The target is a DUF167 domain-containing protein from Elusimicrobiota: MGQYIKVKVHAGEKKNRFEQLAPDRFEIWVKAPAQEGRANQAVREVLAQALGVPPEQLSLVKGVTSPSKLFLKRG

The starting binder is a nanobody of 117 residues: DVQLVESGGGVVQPGGSLRLSCVASGYIGYMDIVGWYRQAPGKEREKVAHITYRGSTDYADSAKGRFTISRDESKNTVYLQMNSLRPEDTAAYYCRAADDFFPLDYWGQGTLVTVSS

Folding the sequences together gives this model.
């Protein structure tokens, strides 16, 4: 399992949820809107819960304004 | 954008060895595949070897047992060690880095390998 995690984001949805497609691949749905990166914090929190780690261990390293995001898990 | 630059091609005798290098101008450590393709005159471009960011490798049947793909993450470089070269290995060799997720698909300009008797 690598340190990079690839996440496809669906913003502006009815509920926060996730689907794990592989150890390092997720689809995440969040209520937060996509505009101006507002979804990014919600996505980080959902991913942290899915992985069982504190959110501060996840850094968004690619895709700040894109639905295709790369997180680096530290720790 | 990422640029891929291959080197290490040349002319060798059958049974000889060459080591190809592909240096990337940007970070490619997260990509689904990084690897090598080749195209002989009059032939379609074909896979030679791939390596994933998780370290899994995949080789074409023609390369198994003779070629080894590897990478040095600190140098952002991918290698193809080619041993026991045969005339049918003569081709232009291309580096590729690709990812379906983002998506991204980068190709190098190629380096020529000639195996002559």
């Amino acid at each position: 399992m690598g340190q990079y995690i690839k996440v496809k984001v669906h913003a502006g949805e009815k509920k926060n949820r996730f689907e794990q497609l592989a150890p390092d691949r997720f689809e995440i749905w969040v209520k937060a809107p996509a505009q101006e990166g507002r979804a990014n914090q919600a996505v980080r929190e959902v991913l942290a819960q899915a992985l069982g780690v504190p959110p501060e261990q996840l850094s968004l390293v690619k895709g700040v304004t894109s639905p295709s995001k790369l997180f680096l898990k530290r720790g | 954008d990422v640029q891929l630059v291959e080197s290490g091609g040349g002319v060798v005798q059958p049974g000889g060895s060459l080591r190809l290098s592909c240096v990337a101008s940007g970070y490619i450590g997260y990509m689904d595949i990084v690897g090598w393709y080749r195209q002989a005159p009059g032939k379609e471009r074909e896979k030679v070897a791939h390596i994933t960011y998780r370290g899994s490798t995949d080789y074409a049947d023609s390369a198994k047992g003779r070629f080894t793909i590897s990478r040095d993450e600190s140098k952002n470089t991918v290698y193809l060690q080619m041993n026991s070269l045969r005339p049918e290995d003569t081709a232009a060799y291309y580096c590729r880095a690709a990812d379906d997720f983002f998506p991204l698909d980068y190709w190098g300009q190629g380096t020529l390998v000639t195996v002559s008797s």

The site spans target strand residues Y4, K6, V7, K8, A22, R25, K62, S68, K69 and L70, along with loop residues P23 and D24. It is rich in positive charge, and all three of the binder's CDR loops reach it. Numbering is sequential along each chain, without an antibody scheme. Every complex here is a model, and every outcome is a prediction drawn from it rather than a measurement.

## Positions 27 and 29

In the binder's CDR1, Y27 packs against and hydrogen-bonds to target Y4, while G29 has no steady contact. What does Y27W+G29R do?

Predicted affinity falls, and the model cannot place the variant with confidence. Both side chains grow, and either could be responsible.

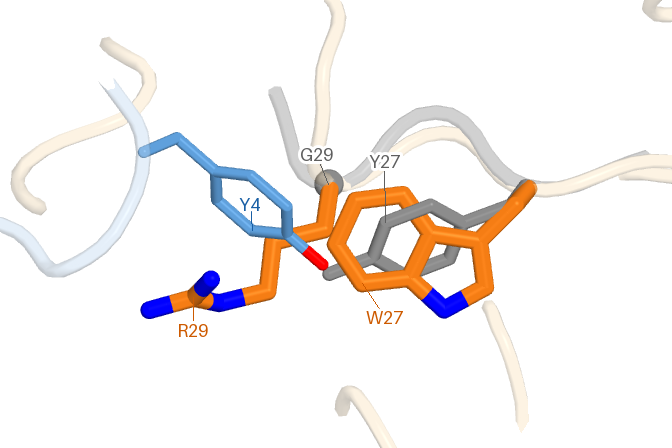
Y27W+G29R is overlaid on the earlier pose near target Y4, with old side chains gray, new ones orange and target residues blue. Throughout, dashed lines are the polar contacts of just the one model drawn; the discussion ignores those that don't recur across predictions.

## Positions 30 and 101

Binder Y30, in CDR1, lies against target Y4, K62 and L70 and makes a backbone hydrogen bond to K6. F101, in CDR3, rests on target K6, V7, K8, R25 and S68. How does Y30R+F101L fare?

It scores far below the start, with no reliable pose. Losing both rings probably costs packing, and arginine brings positive charge toward target lysines.

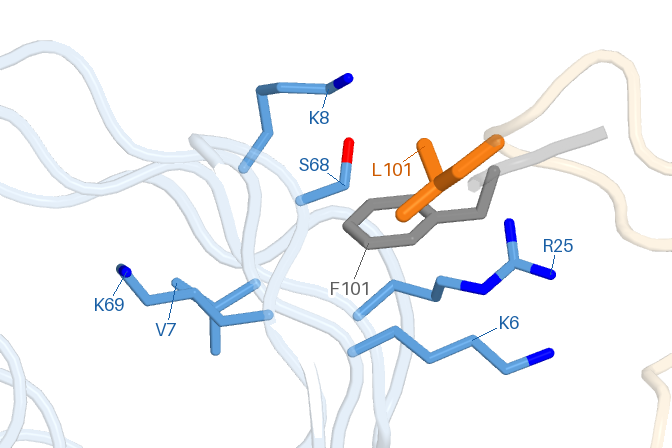
F101L is overlaid on the earlier pose beside target K6, V7, K8, R25, S68 and K69.

## Positions 27 and 33

Binder Y27 sits on target Y4, whereas I33, also in CDR1, has no lasting contact. What about Y27W+I33Y?

This is a better predicted binder, and it becomes the running best. W27 packs against target Y4 and L70 without the hydrogen bond, and Y33 makes no steady contact. Elsewhere, F101 gains target L21, while Y30 loses Y4 and F102 loses K62 and L70. The broader ring may help, or Y33 may reshape the loop; the pair does not tell us which.

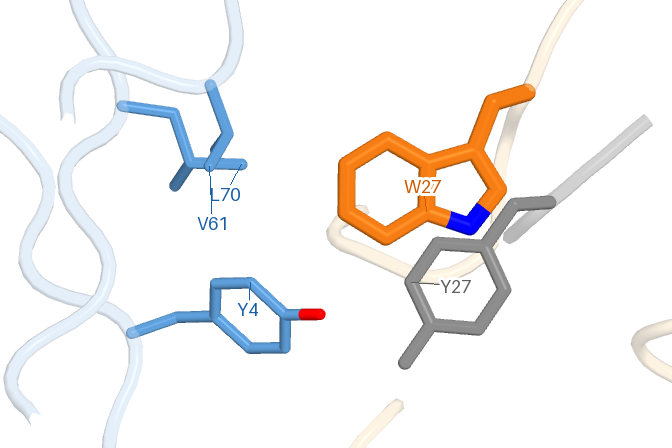
Y27W is shown with target Y4, V61 and L70.

## Positions 29 and 53

Binder G29 has no stable partner, and Y53, in CDR2, hydrogen-bonds to target D24. Where does G29R+Y53S take us?

Computed binding drops sharply, and the placement is uncertain. Serine may be too short to reach D24, but G29R has now featured in both this loss and an earlier one.

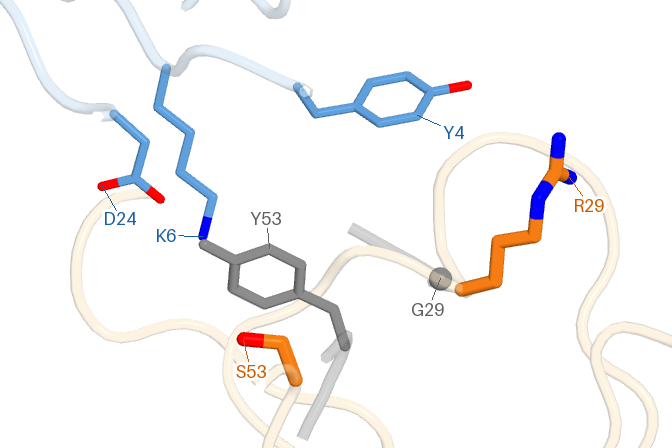
G29R+Y53S is shown with target Y4, K6 and D24.

## Positions 29 and 52

Neither binder G29 nor T52, in CDR2, touches the target consistently. What happens with G29R+T52N?

The variant scores far below the running best and finds no dependable pose. No direct contact was at stake, so the cause may be loop shape or charge.

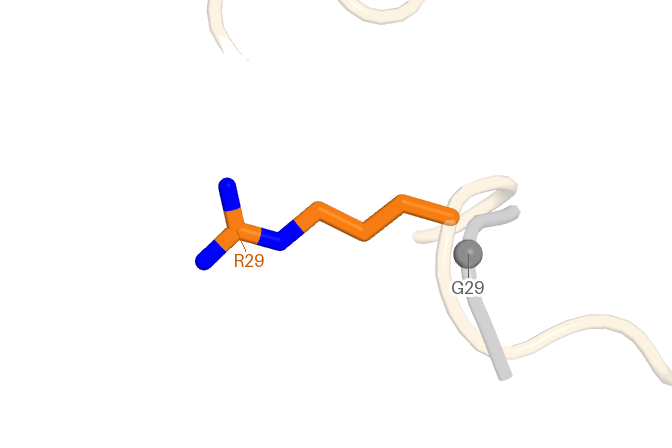
G29R is overlaid on the earlier pose, with no target residue close enough to draw.

## Positions 29 and 103

Binder P103, in CDR3, lacks a steady target contact, as does G29. How does G29R+P103K compare?

Predicted affinity falls steeply, with no trustworthy pose. Both replacements add positive charge and alter backbone flexibility, so their effects cannot be separated here.

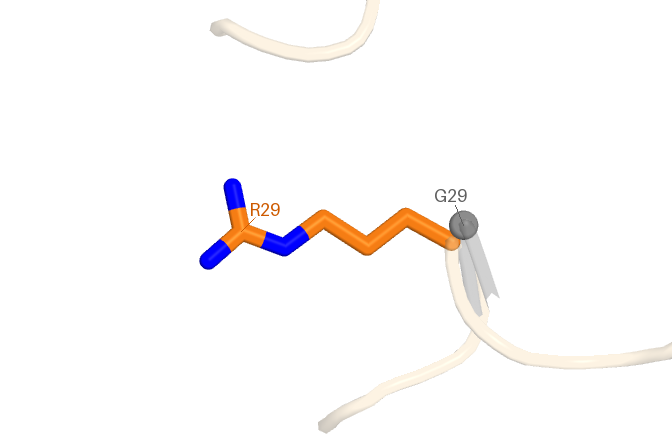
G29R is overlaid on the earlier pose, with no target residue within drawing range.

## Position 29

Binder G29 holds no steady contact with the target. What does G29R do alone?

It is computed to be strongly unfavorable, again without a settled pose. This replacement is thus enough to account for the losses in the pairs containing it. Glycine may permit a CDR1 bend that arginine resists, or the added charge may be repelled by this basic site.

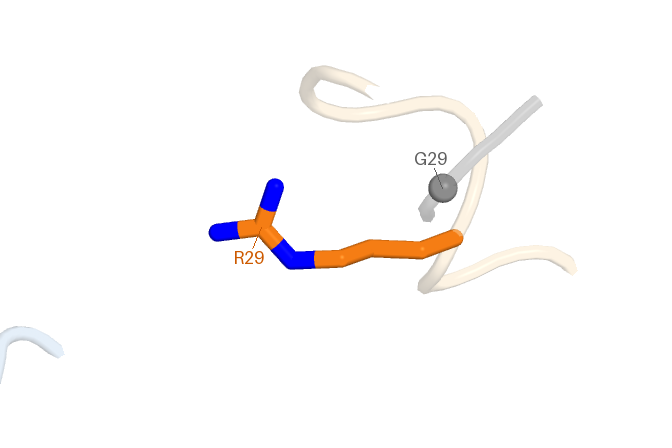
G29R is shown with no target residue near enough to appear.

## Positions 101 and 102

Binder F101 now packs against target K6, V7, K8, L21 and R25, with a backbone hydrogen bond to K8. Its neighbor F102 touches target K6 and S68. What follows from F101K+F102N?

The result is a much poorer predicted binder with no clear docking position. Aromatic rings can lie along the hydrocarbon stems of lysine and arginine, and these polar replacements probably give up that fit.

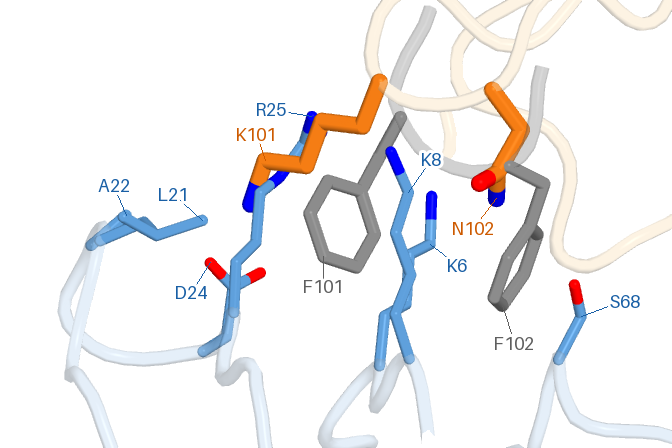
F101K+F102N is overlaid on the earlier pose among target K6, K8, L21, A22, D24, R25 and S68.

## Positions 99 and 102

In CDR3, binder D99 forms a salt bridge with target K6, and F102 leans on K6 and S68. How does D99E+F102H score?

It lands far below the running best, with its pose unresolved. Glutamate keeps the charge but is longer, and histidine keeps a ring but is more polar. Either might disturb the fit around K6.

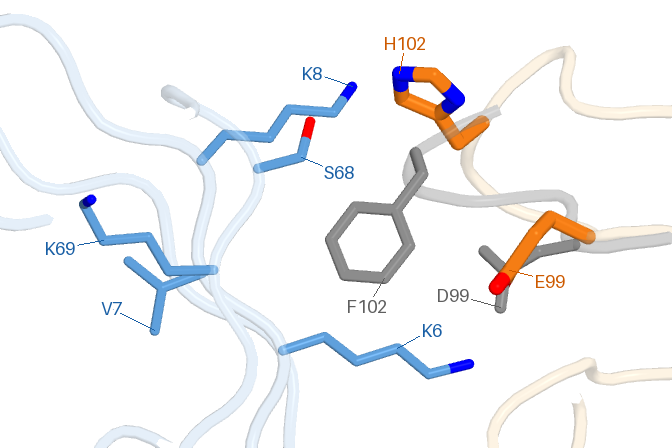
D99E+F102H is overlaid on the earlier pose beside target K6, V7, K8, S68 and K69.

## Positions 30 and 101 again

Binder Y30 touches target K62 and L70 and bonds to K6 through the backbone, while F101 covers K6 through K8, L21 and R25. What should we expect of Y30F+F101I?

Computed binding goes far down, and no convincing pose emerges. Branched isoleucine may be a poor substitute for a flat ring, though the missing hydroxyl at 30 could also matter.

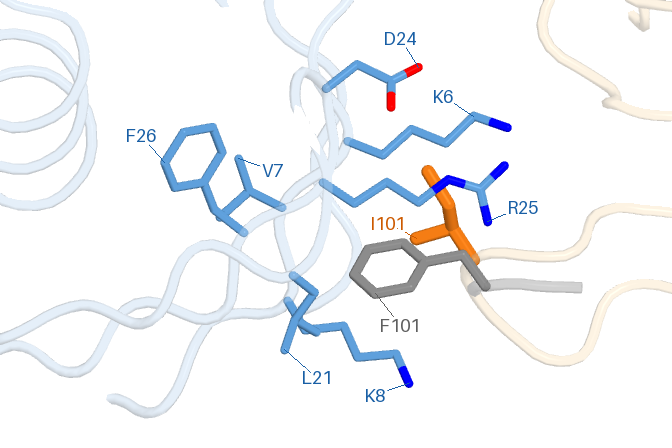
F101I is overlaid on the earlier pose among target K6, V7, K8, L21, D24, R25 and F26.

## Positions 30 and 102

Binder Y30 meets target K6, K62 and L70, and F102 meets K6 and S68. And Y30F+F102Q?

This pair is computed to be highly unfavorable and cannot be placed reliably. Glutamine probably loses the ring's packing, but Y30F, shared with the previous variant, remains a suspect.

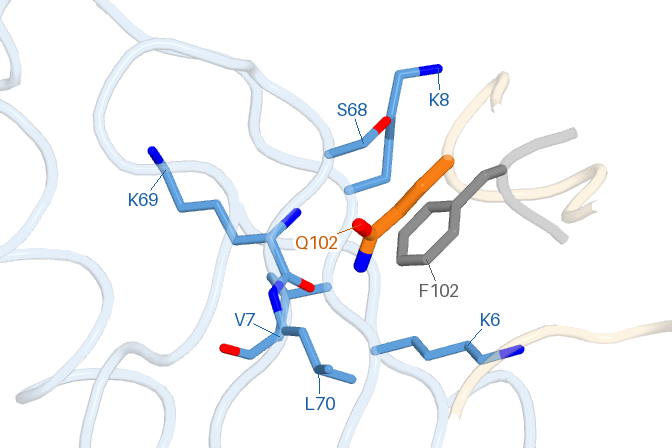
F102Q is shown with target K6, V7, K8, S68, K69 and L70.

## Positions 53 and 103

Binder Y53 hydrogen-bonds to target D24, and P103 has no regular partner. What comes of Y53S+P103K?

Predicted affinity rises, and both replacements enter the running best. S53 only grazes target Y4, and K103 has no steady contact. W27 gains target V61 and Y30 regains Y4, while F101 picks up S68 but loses L21 and its backbone bond to K8.

The loops may settle more comfortably, though neither replacement can take sole credit. Both previously accompanied G29R, which shows how a damaging partner can hide a useful change.

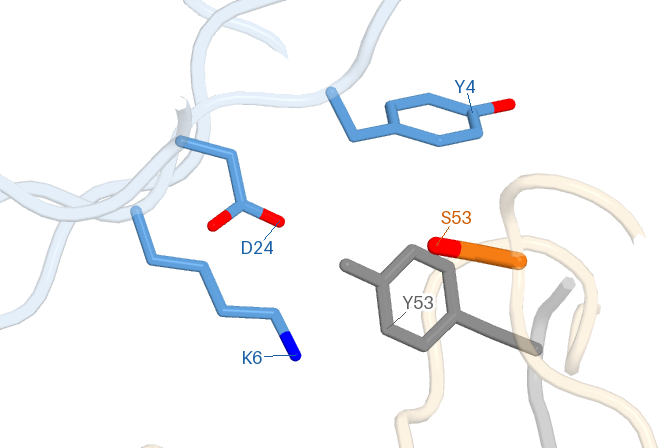
Y53S is shown with target Y4, K6 and D24.

## Another pairing at 30 and 101

Binder Y30 now contacts target Y4, K6, K62 and L70, and F101 contacts K6, V7, K8, R25 and S68. How does Y30Q+F101L do?

It is a far poorer predicted binder, lacking a credible pose. Glutamine is neutral, so added charge cannot explain every loss at these positions. Lost aromatic surface seems a likelier cause here.

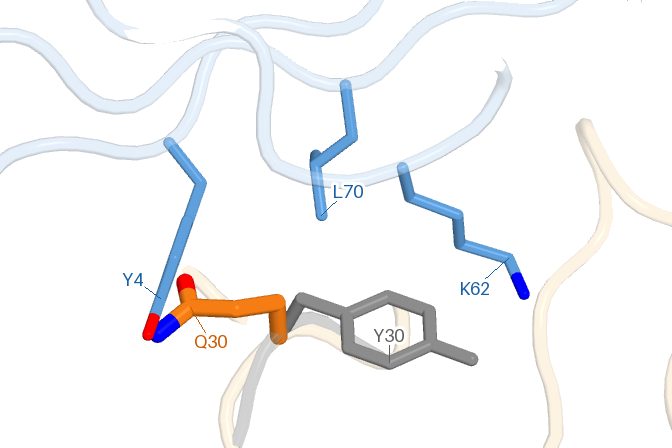
Y30Q is overlaid on the earlier pose near target Y4, K62 and L70.

## Position 99

Binder D99 pairs its negative charge with target K6. What is the effect of D99F?

Computed binding goes down heavily, and the pose becomes uncertain. A ring cannot supply the salt bridge and may crowd its neighbors. Together with the D99E variant, this is consistent with a need for a short acid.

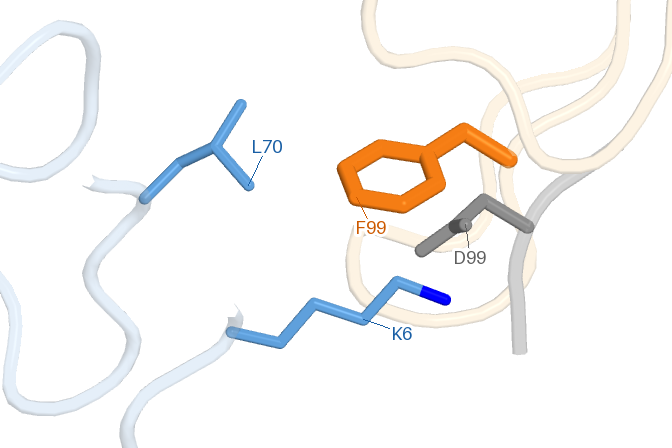
D99F is shown with target K6 and L70.

## Positions 32 and 53

Binder D32, in CDR1, also forms a salt bridge with target K6, while S53 just brushes Y4. Which way does D32N+S53Y go?

It scores below the running best. N32 keeps a hydrogen bond to K6, and Y53 packs against target Y4 and hydrogen-bonds to its backbone and to D24. These added contacts do not deliver a gain. The lost charge pairing may outweigh them, or tyrosine may itself fit less well.

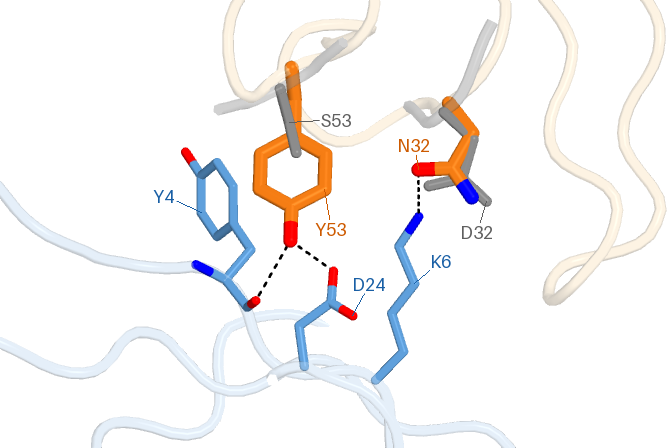
D32N+S53Y is shown with target Y4, K6 and D24.

## Position 27

Binder W27 now hydrogen-bonds to target Y4 and packs against Y4, V61 and L70. What does W27L bring?

Predicted affinity rises, and the replacement is kept. L27 retains only the packing against Y4, so the contacts do not explain the gain. Perhaps a smaller hydrophobic side chain lets the neighboring residues seat better.

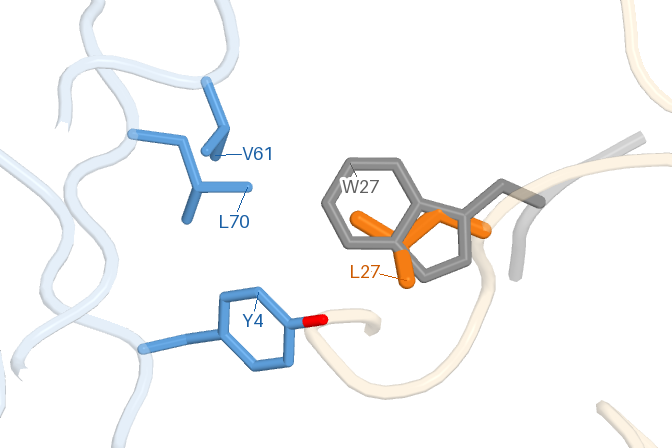
W27L is shown with target Y4, V61 and L70.

## What the target asks of a binder

The best design carries Y27L+I33Y+Y53S+P103K relative to the start: DVQLVESGGGVVQPGGSLRLSCVASGLIGYMDYVGWYRQAPGKEREKVAHITSRGSTDYADSAKGRFTISRDESKNTVYLQMNSLRPEDTAAYYCRAADDFFKLDYWGQGTLVTVSS

It is a far better predicted binder than the starting nanobody, although confidence in its modeled interface is only moderate.

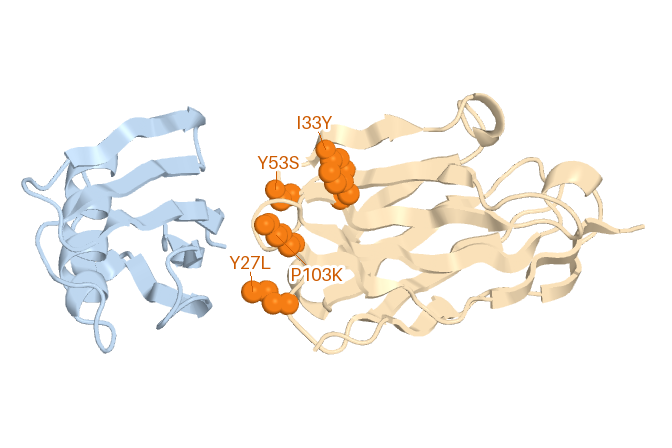
The final complex shows the target in pale blue and the binder in pale orange, with side chains that differ from the start as orange spheres.

The predictions favor short acids at binder positions 32 and 99, both paired with target K6, and aromatic rings around them. Binder Y30 covers target Y4, K62 and L70, F101 covers K6 through K8, R25 and S68, and F102 covers K6, K62 and S68 through L70. Every variant replacing one of these rings fares much worse, though each was changed only in pairs.

At the edges, the models prefer leucine to tryptophan at binder position 27, against target Y4, and binder R54 rests on target P23. Y33, S53 and K103 belong to favorable combinations, with their separate contributions unknown.

The predictions argue against arginine in place of binder G29, against removing the acids facing target K6, and against trading the central rings for aliphatic or polar side chains.